The target is a UpxY family transcription antiterminator from an unclassified Chitinophaga.

Target sequence: MSHVCQLEKKWFVLFTKPRYEKKIAQEISLMDYEHYLPLRTTLRKWSDRTKRIQEPLFPNYLFVKISMQEKYKVLSADGVVKFVSFAGRPVPISEMEIVKIKRIESADHDIAVERFSSIGEKVKVTEGIFAGLEGELIRAPQGSRLLIKLHMINYAISVEMHTSHVQKIV

Starting binder: QRLDFYADPEPLIVLVEELIKLLKKLKKSKDPKERLEILYNIIKTINQIINISEQQIEYWKEEAKKQ

Computed backbone of the complex, before any changes:
Amino acid sequence: MSHVCQLEKKWFVLFTKPRYEKKIAQEISLMDYEHYLPLRTTLRKWSDRTKRIQEPLFPNYLFVKISMQEKYKVLSADGVVKFVSFAGRPVPISEMEIVKIKRIESADHDIAVERFSSIGEKVKVTEGIFAGLEGELIRAPQGSRLLIKLHMINYAISVEMHTSHVQKIV
Amino acid sequence: QRLDFYADPEPLIVLVEELIKLLKKLKKSKDPKERLEILYNIIKTINQIINISEQQIEYWKEEAKKQ
Repeated sequence: MSHVCQLEKKWFVLFTKPRYEKKIAQEISLMDYEHYLPLRTTLRKWSDRTKRIQEPLFPNYLFVKISMQEKYKVLSADGVVKFVSFAGRPVPISEMEIVKIKRIESADHDIAVERFSSIGEKVKVTEGIFAGLEGELIRAPQGSRLLIKLHMINYAISVEMHTSHVQKIV
Repeated sequence: QRLDFYADPEPLIVLVEELIKLLKKLKKSKDPKERLEILYNIIKTINQIINISEQQIEYWKEEAKKQ
């Protein structure tokens, strides 16, 4: 790897201990490193009320934008387990993938977690807030859903999708 | 995609350790609202163990095809 590549700040993925995501995000913020923790609102029901809870969209995962010189400082944060890696090296993700995740985060309450093994018909979204995204259409009696697989974190989710807003990819 | 992260058992070990902690907290807890919160966290941890295990199965299926 060239010397210039080691100085360039790129997005990387941290795997964290369960329920440490927000604490680690605060610690990384105190280091003055850019980070992104996608959240969603979950409704918790008790007998006589519903409570809104903000929780990580992808449990155990946190995104950080750093150079490789900053790797060991990040690993020193309590609750960081490791970087998502290949051959022992953190694998960067593109700015475009971060933007895609932010668009998914905006769907908030519509998001459902899916099994990564789920399969649908390959489609491209033509209309709506997800226009331009590719995914897999899952048809169901209650309505169609767009399955989105985030291969960098090996995570699968779905959002409501009208069949008129997609086109098949050959 | 060749992410060896999914071949590493360490993420599953971390999740199982958390599950054990949650079960120990449940054993000591007497407050119904606290017990409910612990149970929600137990279910989330179990679901993540399942998700990670499925990812590792898919990883090793692809590795097996290379033989």

All structures and effects on binding described here come from computation, not from experiment.

## Trial 1

The starting binder, our first reference, receives Leu3→Phe/Glu37→Asp/Glu54→Tyr. Leu3, in its N-terminal loop, rests against target Val91 and Met152, while Glu37 and Glu54 in helix 2 form salt bridges with target Arg44 and Arg115, respectively.

Predicted affinity is essentially unchanged, so the reference stays. Phe3 additionally reaches target Val84 and Ser85, Asp37 keeps its bridge, and Tyr54 hydrogen-bonds to Arg115, all without net benefit.

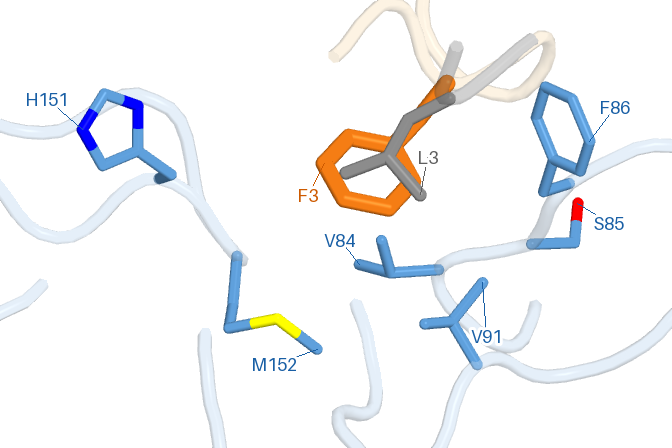
Leu3→Phe near target Val84, Val91 and Met152, with the old side chain gray, the new one orange and target residues blue. The close-ups each come from a single predicted structure, whose polar contacts are dashed; the discussion ignores those that don't recur across predictions.

## Trial 2

Leu3→Ala/Phe5→Ile/Asp8→Glu alters the binder's loop. Besides Leu3's contacts, this involves Phe5, which lies against target Phe15, Lys82 and Val84 and bonds backbone to backbone with Ser85, and Asp8, which pairs with target Lys82.

The set is expected to reduce affinity and is dropped. No reliable binding mode emerges, possibly because isoleucine cannot replace the broad aromatic ring.

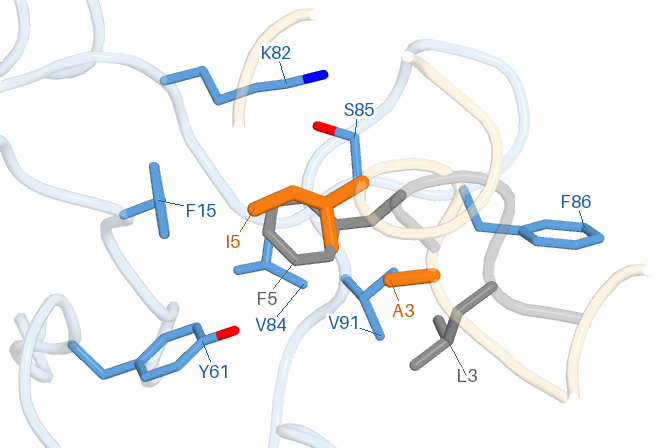
Phe5→Ile and Leu3→Ala beside target Phe15, Lys82, Val84 and Val91.

## Trial 3

In Arg2→His/Leu15→Ile/Lys44→Asn, the binder's loop residue Arg2 grazes target Phe86, and Leu15 in helix 1 grazes target Pro18 and Asn60. Lys44 in helix 2 bridges to target Glu55 but sits near the like-charged Arg44.

A large reduction in affinity is expected, and the reference stands. The binder cannot be placed reliably; losing the salt bridge may contribute.

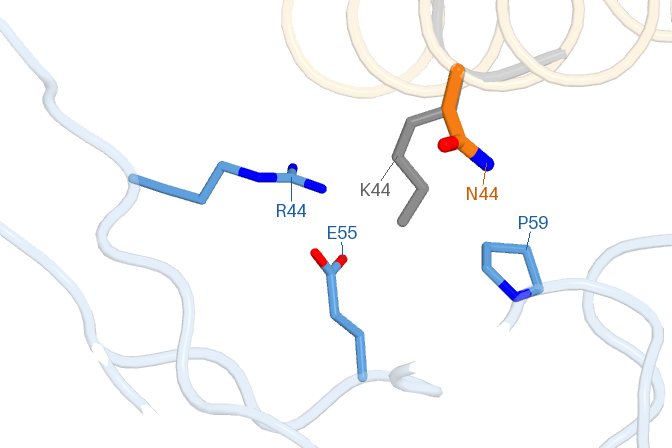
Lys44→Asn near target Arg44 and Glu55, with the variant overlaid on the earlier pose.

## Trial 4

Leu3→Ala/Asn51→Ile shortens the leucine facing target Val91 and Met152 and replaces a helix 2 asparagine that only brushes target Asn154 and Tyr155.

This pair is expected to enhance affinity and becomes the reference. Ala3 makes little contact, while Ile51 settles against target Val113 and Tyr155. The new hydrophobic contact plausibly outweighs what the loop gives up.

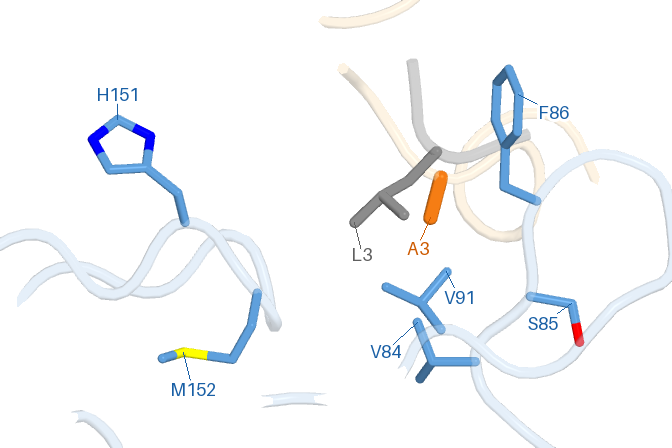
Leu3→Ala near target Val84, Val91 and Met152.

## Trial 5

Next is Ala3→Pro/Tyr6→Phe/Glu18→Asp/Lys27→Glu. In the binder's loop, Ala3 skims target residues 84–86, and Tyr6 lies along target Ile153 and Asn154, hydrogen-bonding to their backbone. In helix 1, Glu18 touches target Pro18 and Lys27 has no lasting partner.

The four are expected to enhance affinity greatly and are carried forward. Pro3 meets target Val84 and Val91, Phe6 keeps the packing without the hydroxyl, and Asp18 bridges to target Arg19. Binder Glu10 also pairs with target Lys82. A stiffer loop and better charge pairing may both help.

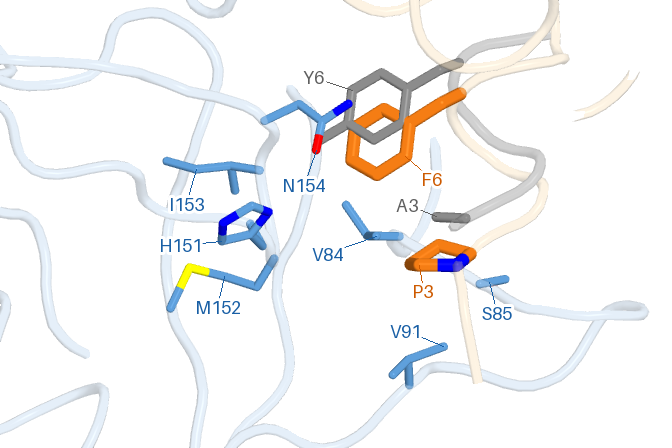
Tyr6→Phe and Ala3→Pro beside target Val84, Val91, Ile153 and Asn154.

## Trial 6

Val14→Ala/Asn41→Leu changes a helix 1 valine nestled against target Lys17 and Val81, and a helix 2 asparagine touching target Arg19.

Expected affinity is sharply reduced, so both are discarded. Leu41 still touches Arg19, but Ala14 merely brushes target Pro18, suggesting that alanine leaves a gap.

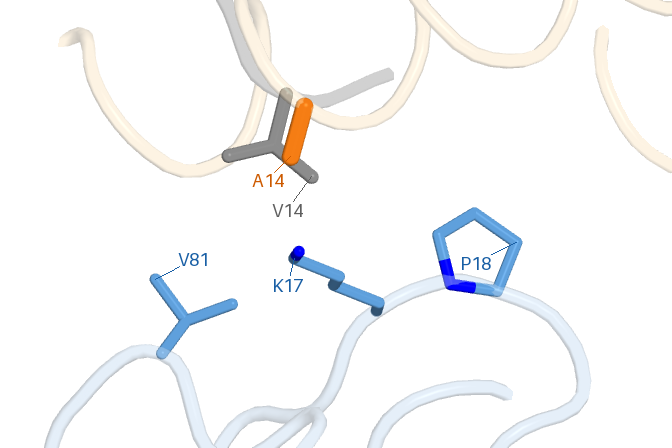
Val14→Ala among target Lys17, Pro18 and Val81.

## Trial 7

The edits are Arg2→Tyr/Pro11→Asp/Glu54→Pro. Binder Arg2 grazes target Phe86, Pro11 in helix 1 sits on target Phe15, and Glu54 pairs with target Arg115.

They are expected to reduce affinity greatly and are not kept. The pose becomes uncertain. A charge against an aromatic ring and a proline within helix 2 are both plausible causes.

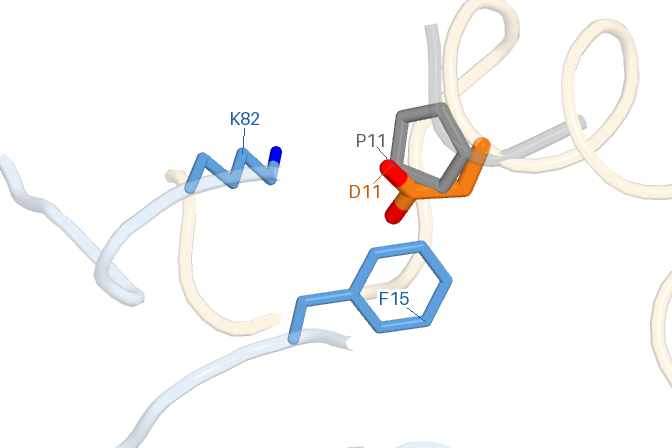
Pro11→Asp near target Phe15 and Lys82.

## Trial 8

Arg2→Ile/Phe5→Ala/Phe6→Ile/Glu10→Asp again changes Arg2, along with the loop rings covering target Phe15, Lys82 and Val84 (Phe5) and Ile153 and Asn154 (Phe6). Glu10 in helix 1 contacts target Val81 and Lys82.

The expected result is a large reduction in affinity, leaving the reference in place. No dependable pose is found, probably because the loop loses both aromatic anchors.

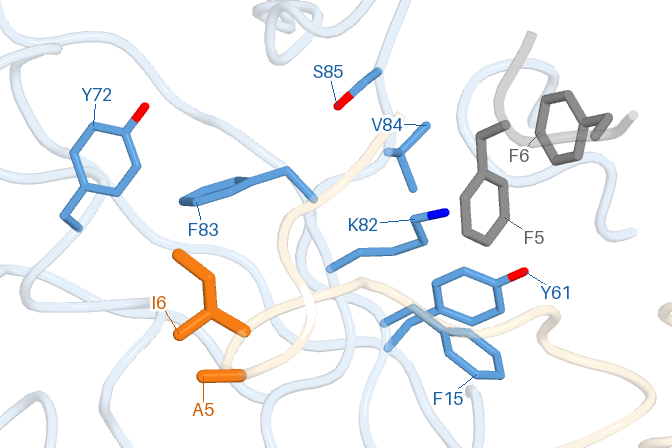
Phe5→Ala and Phe6→Ile, overlaid on the earlier pose near target Phe15, Tyr61, Lys82 and Val84.

## Trial 9

Pro32→Ile/Lys33→Asp/Thr45→Asp lies entirely in helix 2. Pro32 has no stable partner, Lys33 leans on target Trp46, and Thr45 just reaches target Arg19.

Affinity is expected to be enhanced, making this the reference. Ile32 brushes target Ser47, Asp33 hydrogen-bonds to it despite the nearby target Asp48, and Asp45 bridges to Arg19. Binder Leu36 and Glu37 also gain contact with Trp46. The short acidic side chains seem well matched to these polar partners.

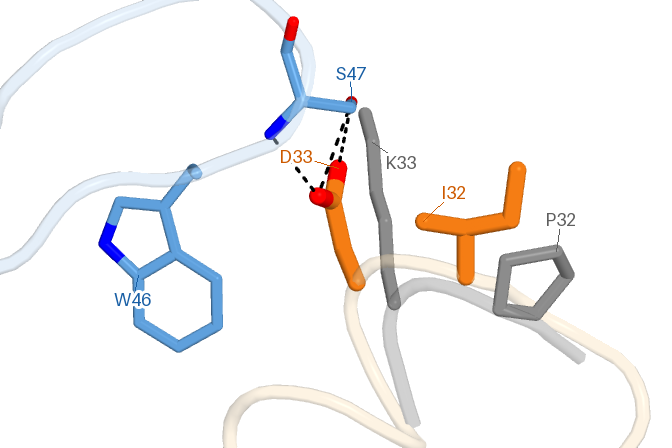
Lys33→Asp and Pro32→Ile beside target Trp46 and Ser47.

## Trial 10

In Asp4→Glu/Phe5→Met/Asn41→Ser/Gln48→Asn, loop residues Asp4 and Phe5 hold target residues 85–87, with Phe5's ring against Phe15 and Tyr61. In helix 2, Asn41 touches target Arg19, and Gln48 hydrogen-bonds to target Pro59, Asn60 and Tyr155.

The combination is expected to reduce affinity and is set aside. Glu4 gains contacts and Ser41 keeps its partner, but Met5 loses the backbone bond to target Ser85, and Asn48 retains only Asn60. A less secure anchor at position 5 may be responsible.

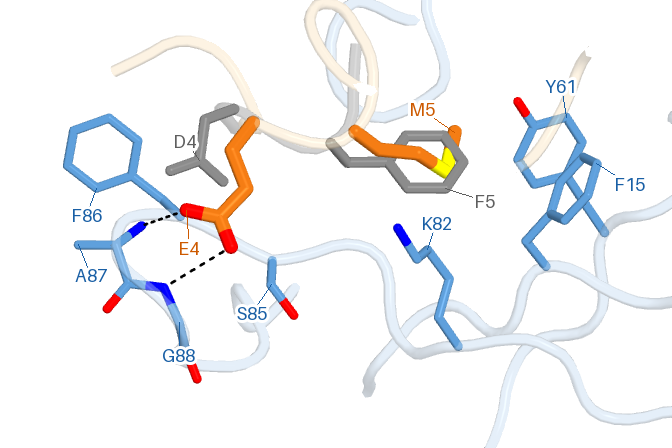
Phe5→Met and Asp4→Glu near target Phe15, Tyr61, Ser85 and Ala87.

## Trial 11

Gln48→Ser/Ile52→Phe/Gln55→Gly changes helix 2. Gln48 makes the bonds just described, Ile52 touches target Phe15, and Gln55 hydrogen-bonds to the backbone of target Ile153 and Asn154.

These edits are expected to enhance affinity and enter the reference. Ser48 keeps only target Asn60, while Phe52 and Gly55 make little contact, so the edited sites do not explain the gain. The loop may seat better, since binder Arg2 now bonds to Asn154, and Pro3 and Phe6 reach target Met152.

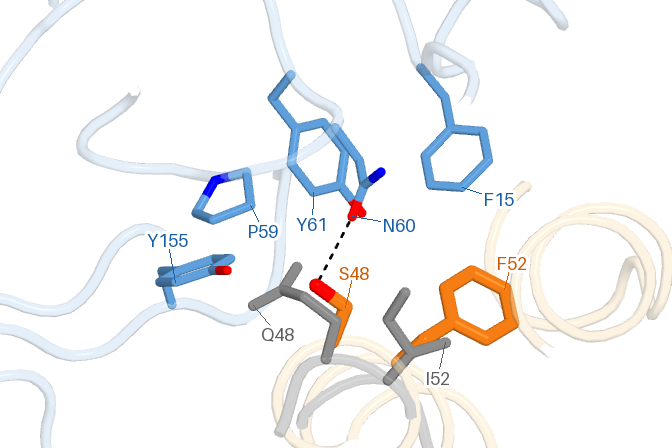
Gln48→Ser and Ile52→Phe near target Phe15, Asn60 and Tyr61.

## Trial 12

Now comes Val14→Ala/Leu15→Phe/Leu22→Met/Asp33→Asn. In helix 1, Val14 touches target Phe15, Lys17 and Val81, Leu15 touches Phe15, and Leu22 touches Arg19. Binder Asp33 engages target Trp46 and Ser47.

A steep reduction in affinity is expected, and the reference holds. The other three replacements keep their partners, but Ala14 loses its packing as in trial 6, making it the main suspect.

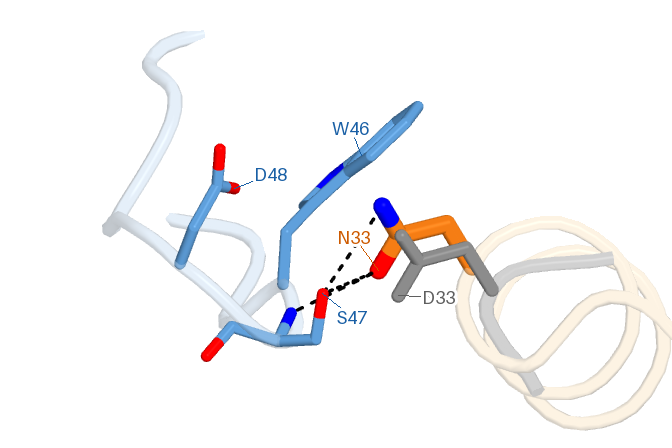
Asp33→Asn beside target Trp46, Ser47 and Asp48.

## Trial 13

Pro11→Ser/Leu36→Thr/Phe52→Met replaces the proline on target Phe15 and two helix 2 residues, Leu36 against target Trp46 and Phe52 faintly touching target Tyr61.

This is expected to reduce affinity and goes no further. Ser11 adds a hydrogen bond to target Lys82 and Met52 reaches Phe15, but Thr36 loses Trp46, and binder Phe5 loses Phe15 and Tyr61. The lost aromatic contacts probably outweigh the additions.

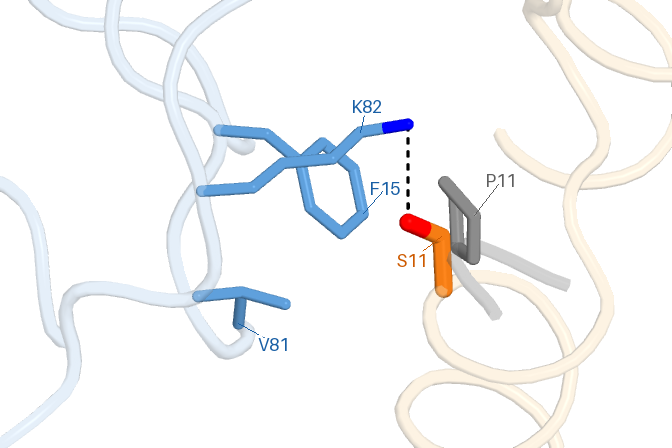
Pro11→Ser near target Phe15, Val81 and Lys82.

## Trial 14

With Asp4→Phe/Pro11→Trp/Leu22→His/Tyr40→Gln, the contacts involved are binder Asp4 with target Phe86 and Ala87, Pro11 with Phe15, Leu22 with Arg19, and helix 2's Tyr40 with Arg44, Lys45 and Trp46.

Affinity is expected to be greatly reduced, so nothing is kept. Trp11 still meets Phe15, but Phe4 cannot make aspartate's hydrogen bond to Ala87, His22 hardly reaches Arg19, and Gln40 holds only Lys45. These losses likely add up.

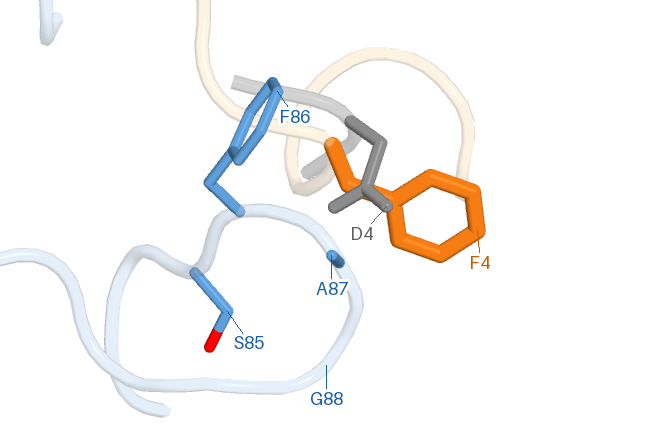
Asp4→Phe beside target Ser85, Phe86 and Ala87.

## Trial 15

Pro3→Leu/Leu36→Ile changes the loop proline touching target Val84 and Met152, and the leucine on target Trp46.

Expected affinity stays about level, and the reference remains. Leu3 contacts target Phe86, Val91 and Met152, and Ile36 keeps Trp46. Both sites appear to accept similar hydrophobic residues.

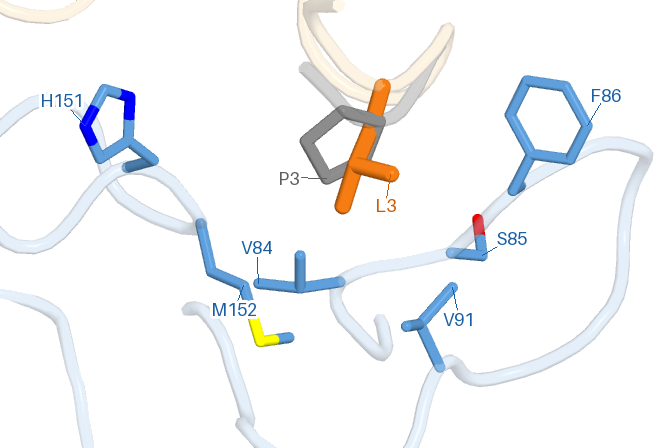
Pro3→Leu near target Val84, Phe86, Val91 and Met152.

## Trial 16

Asp4→Tyr/Pro11→Met/Asp33→Phe/Ser48→Asn alters the binder residues hydrogen-bonded to target Ala87 (Asp4), Ser47 (Asp33) and Asn60 (Ser48), plus the proline on target Phe15.

The set is expected to reduce affinity substantially and is dropped. Met11 and Asn48 gain contacts, but Tyr4 and Phe33 forfeit the aspartates' hydrogen bonds. Both sites seem to need an acceptor more than bulk.

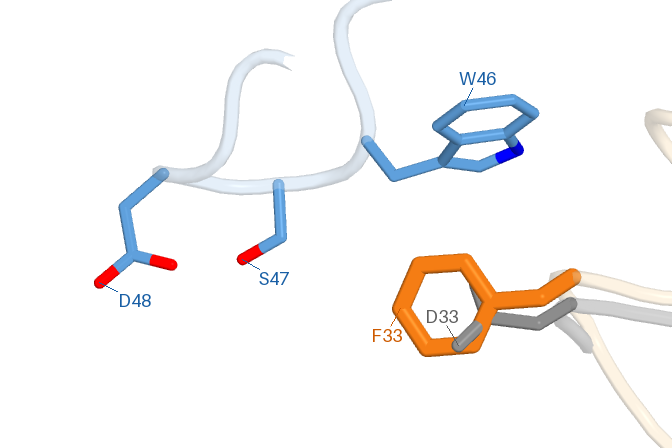
Asp33→Phe beside target Trp46, Ser47 and Asp48.

## Trial 17

Phe5→Lys/Phe6→Glu/Glu10→Asp changes the loop rings lying on target Phe15, Tyr61, Lys82 and Val84 and on target residues 152–154, plus the glutamate paired with Lys82.

Reduced affinity is expected, so the reference stays. None of the new residues holds a lasting contact, and binder Arg2 and Pro3 lose theirs too. Charges apparently cannot anchor the loop on these largely nonpolar patches.

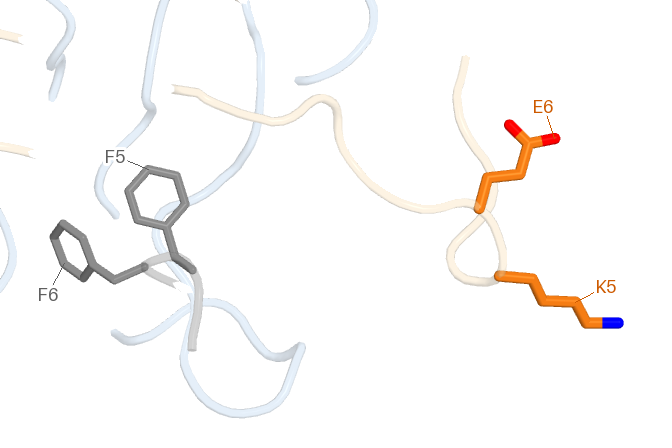
Phe5→Lys and Phe6→Glu, with the old binder overlaid on the new pose and no target residue close enough to draw.

## Trial 18

Asp8→Val/Leu15→Glu replaces the loop aspartate bridging to target Lys82 and the helix 1 leucine against target Phe15.

The pair is expected to reduce affinity severely and is discarded. No trustworthy pose remains, perhaps because a salt bridge disappears while a charge enters a hydrophobic contact.

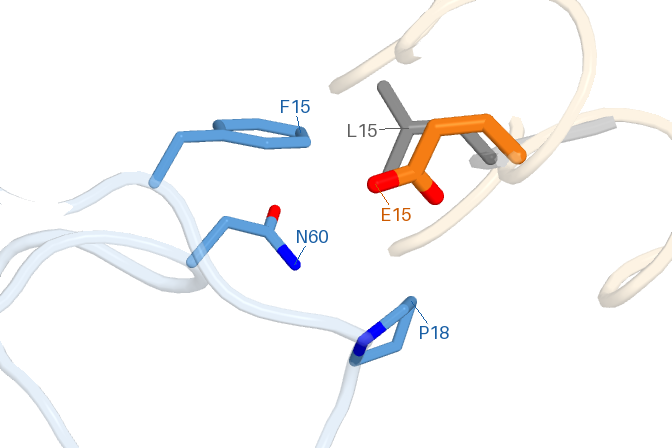
Leu15→Glu near target Phe15, Pro18 and Asn60, with the variant overlaid on the earlier pose.

## What this target wants

The best design is the reference from trial 11, which also builds on trials 4, 5 and 9. It has a confidently modelled interface and is expected to bind much more strongly than the starting binder.

Final binder: QRPDFFADPEPLIVLVEDLIKLLKKLEKSKDIDERLEILYNIIKDINSIIIFSEGQIEYWKEEAKKQ

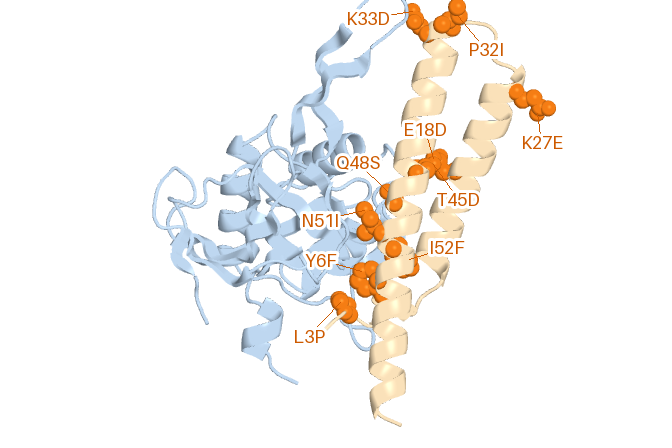
The final complex, with the target pale blue, the binder pale orange and side chains that differ from the start as orange spheres.

Since edits came in groups, individual preferences are inferences. The predictions favor aromatic rings at binder positions 5 and 6, with Pro11, Val14 and Leu15 joining Phe5 around target Phe15. They also favor hydrophobic side chains at binder positions 51, against target Tyr155, and 36, which joins Tyr40 at target Trp46. Position 3 tolerates several nonpolar residues.

Around these, the predictions favor acidic binder residues: Asp8 and Glu10 for target Lys82, Asp18 for Arg19, and Asp4 and Asp33 as hydrogen-bond acceptors for Ala87 and Ser47. They disfavor shrinking Val14, replacing Phe5 or Pro11, putting charges into the hydrophobic contacts, and swapping Asp4 or Asp33 for aromatic bulk.